# Building a Minibinder Interface Around an Exposed Loop Phenylalanine

The most distinctive residue of this site is a phenylalanine in a target loop, a large greasy ring that a binder can surround. The target is exonuclease domain-containing protein from an Acidimicrobiaceae bacterium, and the binder is a 75-residue, three-helix minibinder. All structures and binding effects described here are computed, not measured, and would need experiments to confirm them.

Target sequence: MDTSDPIENIPFDEAEFACFDFETTGFSPKRDRVIEVAVVIVQQGKVGETWTTLINPGDDIEVGASHIHGIKREWLEDAPTFAEIVGDLSPLLNNKVLVAHNANFDLGFLRAELSRADLLPKGQLFPHWDTMKAVDYAPTDAISRKLLDVSTAFGIEILNAHEALDDALAVAEIVAAVTPIIGNTIRFNTFSSPPGLVGSCTPVYRPEKS

Starting binder sequence: QVVLSEEEEEELFALLEEIEARHQAEFAARGEDVEEAAPDIMEVVAEDFIRYLQENLGYSREEAEEILKLLQKLR

The phenylalanine is the target's F27. In the starting model, the binder's A46 and I50 (helix 2) and E65, L68 and K69 (helix 3) lie against it. The target's I68 and F105 extend the greasy surface, and the binder's M42 rests on P29 and F105. Charge surrounds this core. The target's basic K30, R31, R111, R145 and K146 face the binder's acidic D40, E43, E35, E17 and E9, while its acidic D21 and E23 lie near the binder's C-terminal K73 and R75. Each design below edits the parent, meaning the best design so far; the first parent is the starting binder.

Design 1 is E36L/E47G/R75E. It is a better predicted binder than the parent, so all three edits are carried forward. On helix 2, the side chain of E36 hydrogen-bonds to the backbone of the target's G123; L36 packs on G123 and L125 instead. E47 only grazes R31, and G47 has no steady contact. At the C-terminus, R75 forms salt bridges with D21 and D106, whereas E75 sits near acidic D21, E23 and D167. Charge alone would not predict a gain there, and the contacts do not show which edit helps.

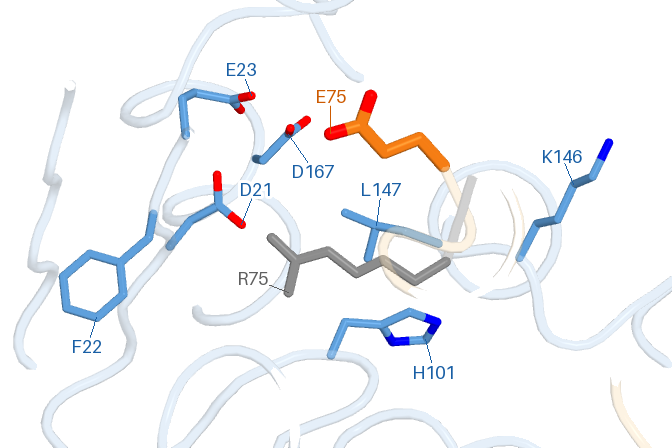
Close-up of R75E, with the old side chain in gray, the new one in orange and target residues, including D21, E23 and D167, in blue. Each close-up shows one of several predicted models, with close polar atoms joined by dashes; the description keeps to bonds found in a majority of the models.

Design 2 is E75R, a single edit that restores arginine at the C-terminus. It is predicted to be harmful, and the parent stands. R75 now hydrogen-bonds to the target's H101 and N102 and packs on N102 and M132, but it does not recover a salt bridge with the acidic residues. Its neighbor L74 loses its packing on M132 and its backbone pairing with L147, which may account for some of the cost.

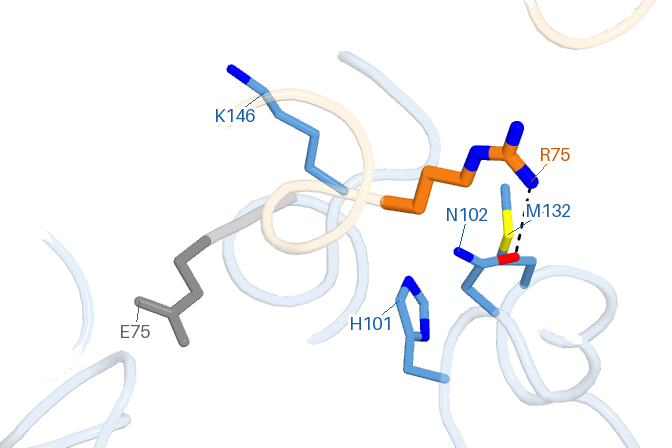
Close-up of E75R near the target's H101, N102, M132 and K146, with the old binder laid onto the new pose.

Design 3 is K69F, on helix 3. The edit is predicted to be strongly helpful, by a large margin, and F69 joins the parent. K69 packs on the target's G26 and I68; F69 covers G26, F27, A65, I68 and F105. The likely reason is that an uncharged, greasy side chain suits this surface better than lysine, whose charge finds no partner here.

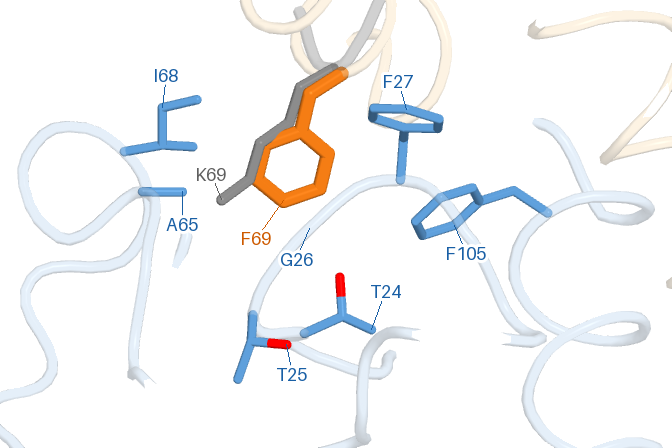
Close-up of K69F beside the target's G26, F27, A65, I68 and F105.

Design 4 is D33E/L36A/L70D. Taken together, the edits are predicted to be roughly harmless, and the parent is kept. In the loop before helix 2, E33 packs on the target's L125, which D33 only grazes. A36 gives up the packing of L36 on G123 and L125, and on helix 3 D70 gives up the packing of L70 on I68. Elsewhere P39 and M42 pick up contacts with P29, G108 and F109, which may offset those losses.

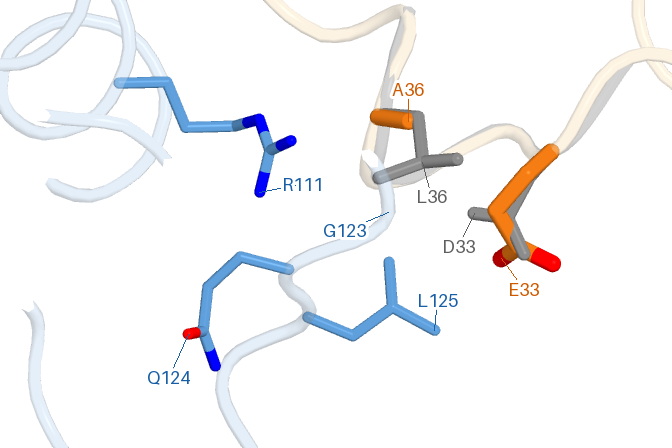
Close-up of L36A and D33E near the target's R111, G123, Q124 and L125.

Design 5 is P39T/F69W/Q72L. Its expected affinity is about that of the parent, which stays in place. On helix 2, T39 still packs on the target's K30 but no longer on R111. On helix 3, W69 keeps G26, F27 and I68, loses A65 and F105, and adds T25 and H69. L72 keeps both contacts of Q72: a backbone hydrogen bond to N102 and packing on F105. One reading is that a second aromatic side chain also suits the surface around F27, though the three edits are not separated.

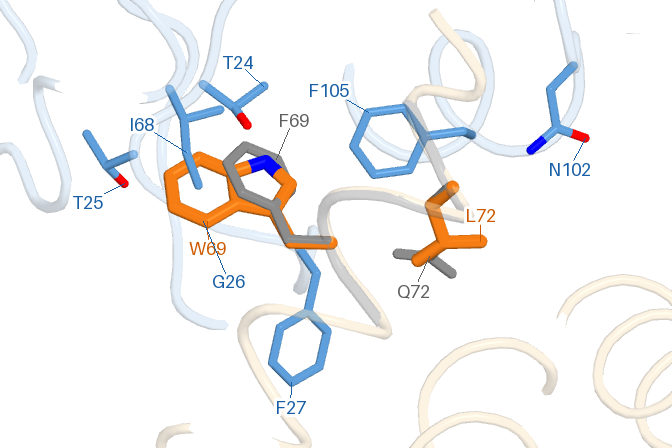
Close-up of F69W and Q72L near the target's T25, G26, F27, I68 and F105.

Design 6 is E35A/L74V/E75R. It is a far poorer predicted binder, and none of the edits is kept. In the loop before helix 2, E35 forms a salt bridge with the target's R111 and hydrogen-bonds to the backbone of F126; A35 does neither. Near the C-terminus, L74 packs on H101, N102, M132, R145 and K146, while V74 reaches only H162. R75 now lies close to R145, a like charge. Losing the negative charge opposite R111 is probably part of the cost, but the edits share the blame.

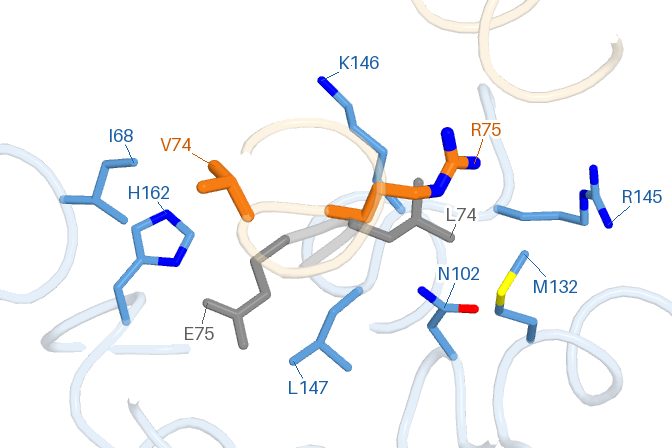
Close-up of E75R and L74V near the target's M132, R145, K146, L147 and H162.

Design 7 is E17W/E43D/E65I. It is expected to reduce affinity, so the parent is unchanged. On helix 1, E17 forms a salt bridge with the target's R145; W17 packs on M132 instead. On helix 2, D43 keeps the hydrogen bond to S28 and the salt bridge with R31, and on helix 3, I65 still packs on F27. The lost charge pairing at position 17 is the likeliest culprit, though it is not isolated.

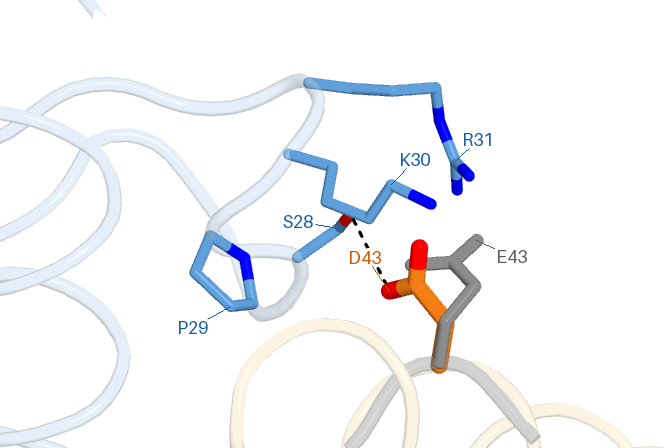
Close-up of E43D near the target's S28, P29, K30 and R31.

Design 8 is E17D/E66I/E75L. Its predicted binding is level with the parent's, and nothing is carried forward. D17 preserves the salt bridge with the target's R145. On helix 3, I66 loses the hydrogen bond of E66 to H67. E75 contacts H162 but lies near acidic D21, E23 and D167; L75 packs on N102, M132 and R145 instead. Removing a like charge may help balance the lost hydrogen bonds.

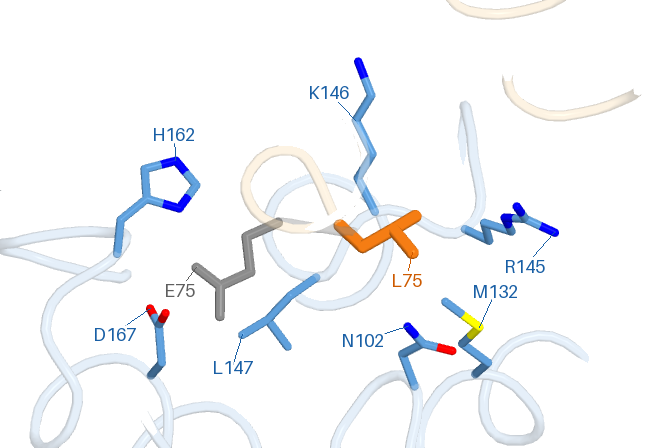
Close-up of E75L near the target's N102, M132, R145, L147, H162 and D167.

Design 9 is M42N, in the middle of helix 2. This single edit is predicted to be severely harmful, and M42 stays. The methionine packs on the target's P29 and F105, while N42 only brushes P29 and N104. L74 also loses several contacts. Asparagine is shorter and polar, which probably makes it a poor match for this greasy surface.

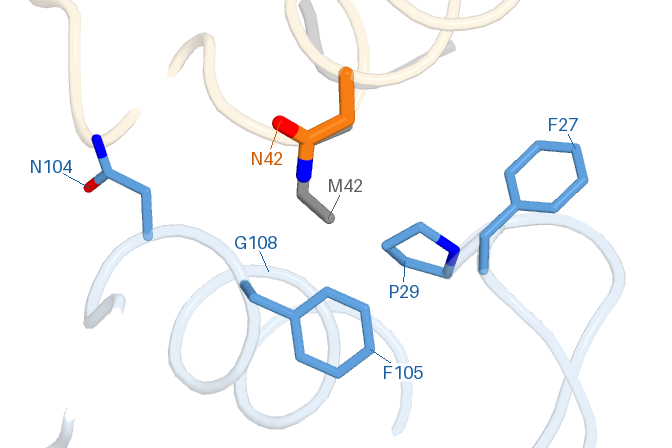
Close-up of M42N near the target's P29, N104, F105 and G108.

Design 10 is E9R/E35Q/F69V. It is a poorer predicted binder, and the parent remains. On helix 1, E9 forms a salt bridge with the target's K146, but R9 meets it with a like charge. Q35 keeps hydrogen bonds to R111 and to the backbone of F126, yet cannot form the salt bridge. V69 holds on to G26, F27 and I68 while losing A65 and F105. The two lost charge pairings offer a plausible explanation.

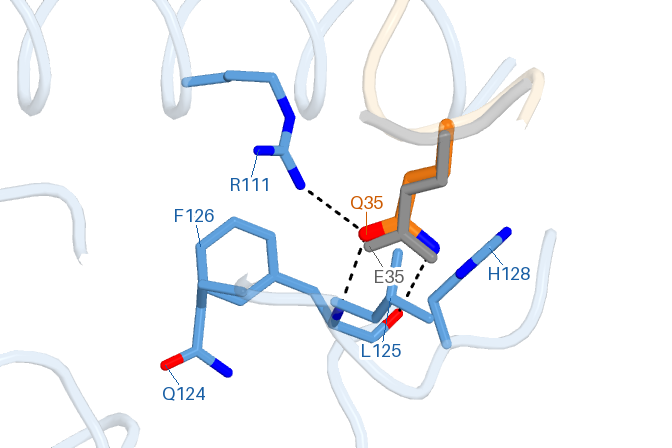
Close-up of E35Q near the target's R111, Q124, L125 and F126.

Design 11 is Q1H, at the N-terminus. The edit is predicted to be harmless and is not adopted. Both Q1 and H1 pack on the target's H67, so the unchanged result fits the unchanged contact.

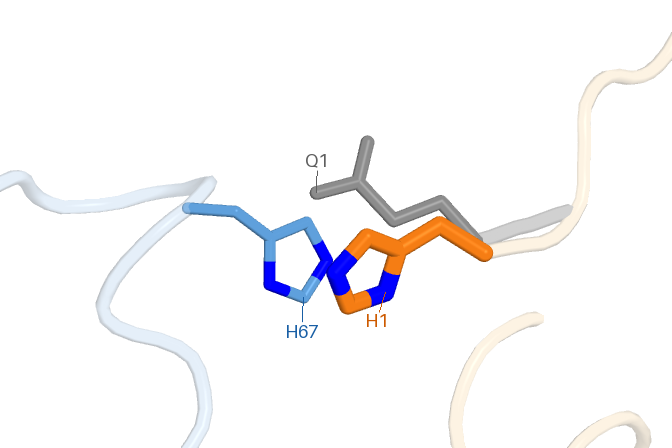
Close-up of Q1H beside the target's H67.

Design 12 is E75R, the edit of design 2 now tested alongside F69. It is again expected to reduce affinity, and E75 is retained. The arginine packs on the target's N102 and pairs through its backbone with L147, but loses the contacts of E75 with H162 and forms no salt bridge with the nearby acids. L74 no longer packs on H101. These changes do not fully explain why arginine fares worse than glutamate.

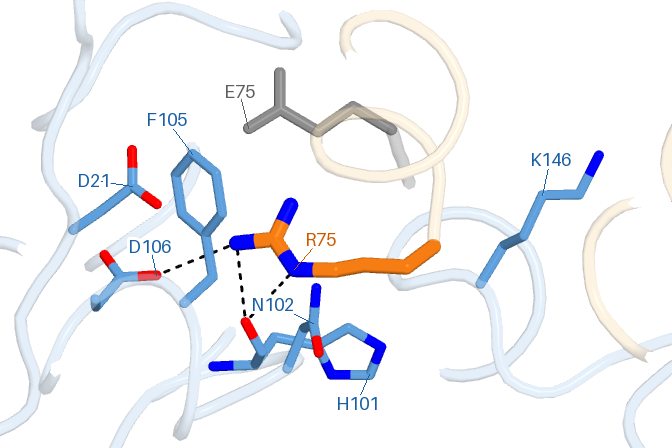
Close-up of E75R near the target's D21, H101, N102, D106 and K146, with the old binder laid onto the new pose.

Design 13 is D40N/M42L/L74A. The combination is predicted to be harmful, and the parent is kept. On helix 2, N40 replaces a salt bridge to the target's K30 with a hydrogen bond, while L42 packs on P29 and F105 just as M42 does. A74 keeps the backbone pairing with L147 but loses all the side-chain packing of L74. Alanine's small size is a likely factor, though N40 may contribute.

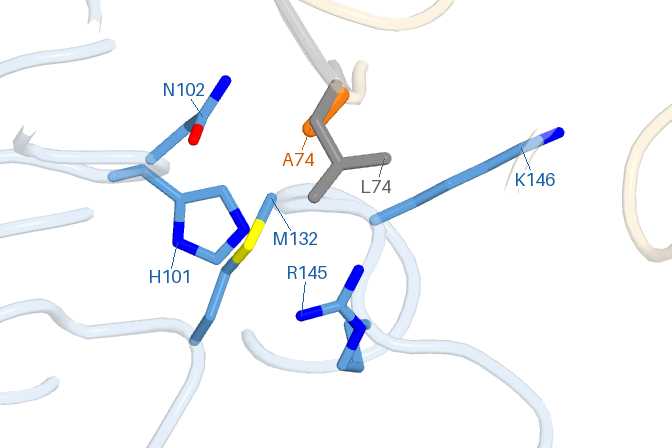
Close-up of L74A near the target's H101, N102, M132, R145 and K146.

Design 14 is E6A/A38L/P39I. It is a better predicted binder, and all three edits enter the parent. On helix 1, E6 only grazes I143, and A6 touches nothing steadily. On helix 2, A38 grazes R111, whereas L38 packs on N104, L107 and G108. I39 keeps the packing of P39 on K30 and R111 and adds P29 and A112. The larger greasy side chains probably help by covering more of the target, but their shares cannot be divided.

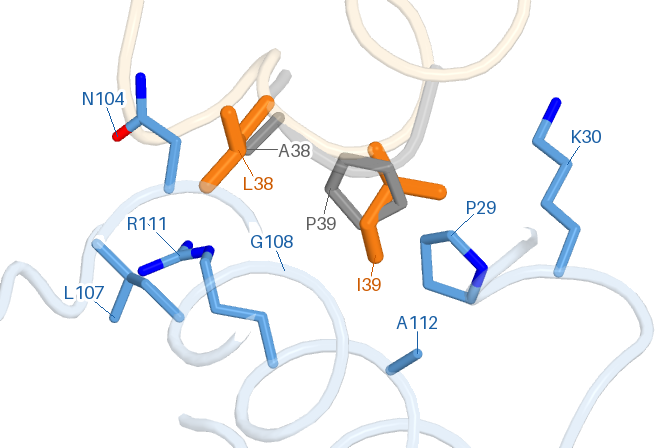
Close-up of P39I and A38L near the target's P29, K30, N104, L107, G108, R111 and A112.

Design 15 is F69V alone. It is predicted to be harmless, and F69 stays. V69 keeps the target's G26, F27 and I68 but loses A65 and F105. Valine is smaller but still greasy, which may be why it is tolerated.

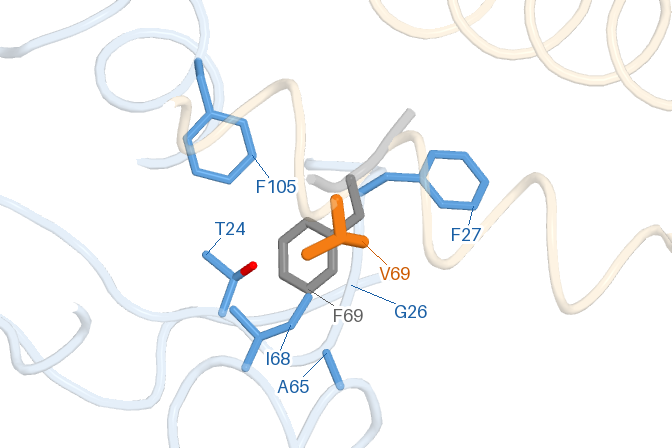
Close-up of F69V near the target's G26, F27, A65, I68 and F105.

Design 16 is L36Y/Q72R/E75K. No real change in affinity is expected, and the parent stands. Y36 keeps the packing on the target's G123 and L125 and adds a side-chain hydrogen bond to the backbone of G123. R72 adds one to the backbone of F27. K75 forms salt bridges with D21, E23 and D167, as opposite charges should. Meanwhile E20 loses its hydrogen bond to N104 and K73 its bond to the backbone of F22, which may cancel the gains.

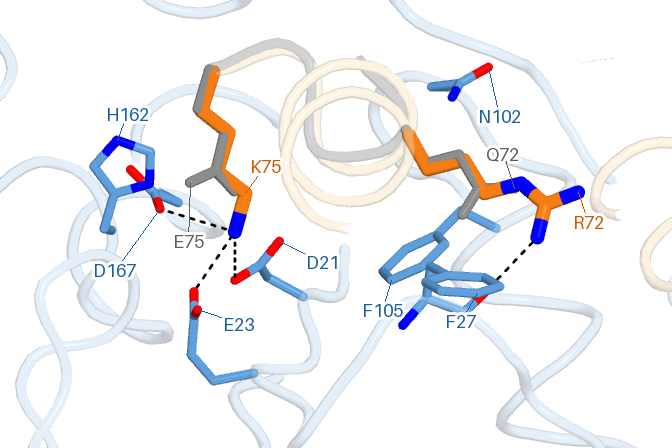
Close-up of E75K and Q72R near the target's D21, E23, F27, N102, F105 and D167.

Design 17 is D33L, in the loop before helix 2. It is predicted to be harmless, and D33 remains. The aspartate only grazes the target's L125 and the leucine has no steady contact, so little is at stake at this position.

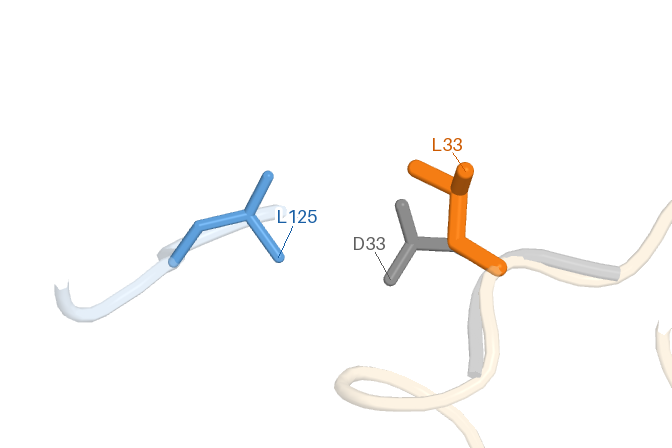
Close-up of D33L near the target's L125.

Design 18 is L71F, on helix 3. This edit, too, leaves the predicted binding essentially unchanged, and it is not adopted. Both side chains merely graze the target's N102, consistent with a position at the margin of the interface.

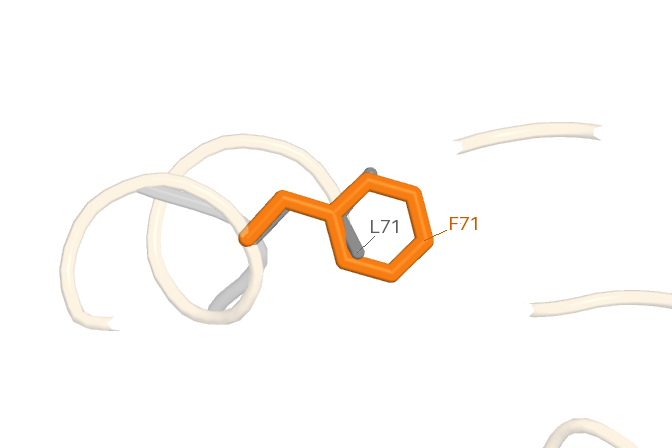
Close-up of L71F, with no target residue close enough to be drawn.

The best design overall is design 14, which combines E6A/E36L/A38L/P39I/E47G/K69F/R75E and is predicted to bind far better than the starting binder.

Final binder sequence: QVVLSAEEEEELFALLEEIEARHQAEFAARGEDVELALIDIMEVVAGDFIRYLQENLGYSREEAEEILFLLQKLE

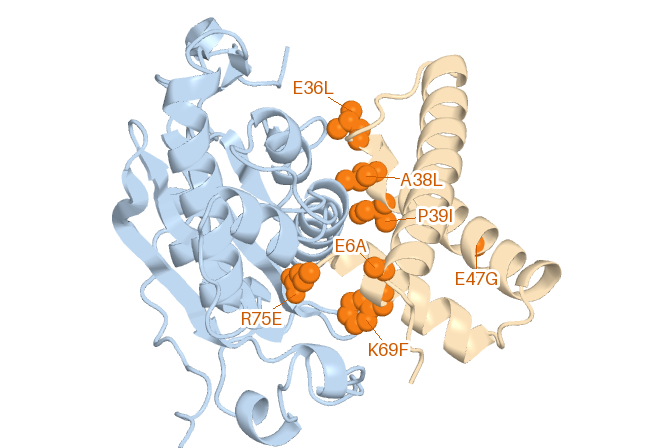
The whole final complex, with the target in pale blue, the binder in pale orange and the side chains that differ from the start as orange spheres.

What this target wants, as far as the predictions go, is a greasy center with acidic side chains around it. Position 69, facing the target's F27, favors an uncharged, greasy residue: phenylalanine far outperforms lysine, valine alone does about as well, and tryptophan is tolerated in combination. Position 42 needs a greasy side chain against P29 and F105, and asparagine there is the clearest single mistake to avoid. Leucine at 38 and isoleucine at 39 are favored as a pair, tested only together with E6A. Leucine at 74 appears worth keeping, since both designs that shortened it did worse, though always alongside other edits.

Around that center, the predictions favor acidic residues opposite the target's basic ones: E35 for R111, E9 for K146, and glutamate or aspartate at 17 for R145. The designs that removed these charges did worse, but never through a single edit. At position 75, arginine is best avoided. Glutamate is preferred to it for reasons the contacts leave unclear, and leucine and lysine are tolerated in combination. Positions 1, 33 and 71 tolerate the changes tried, so they offer freedom rather than affinity.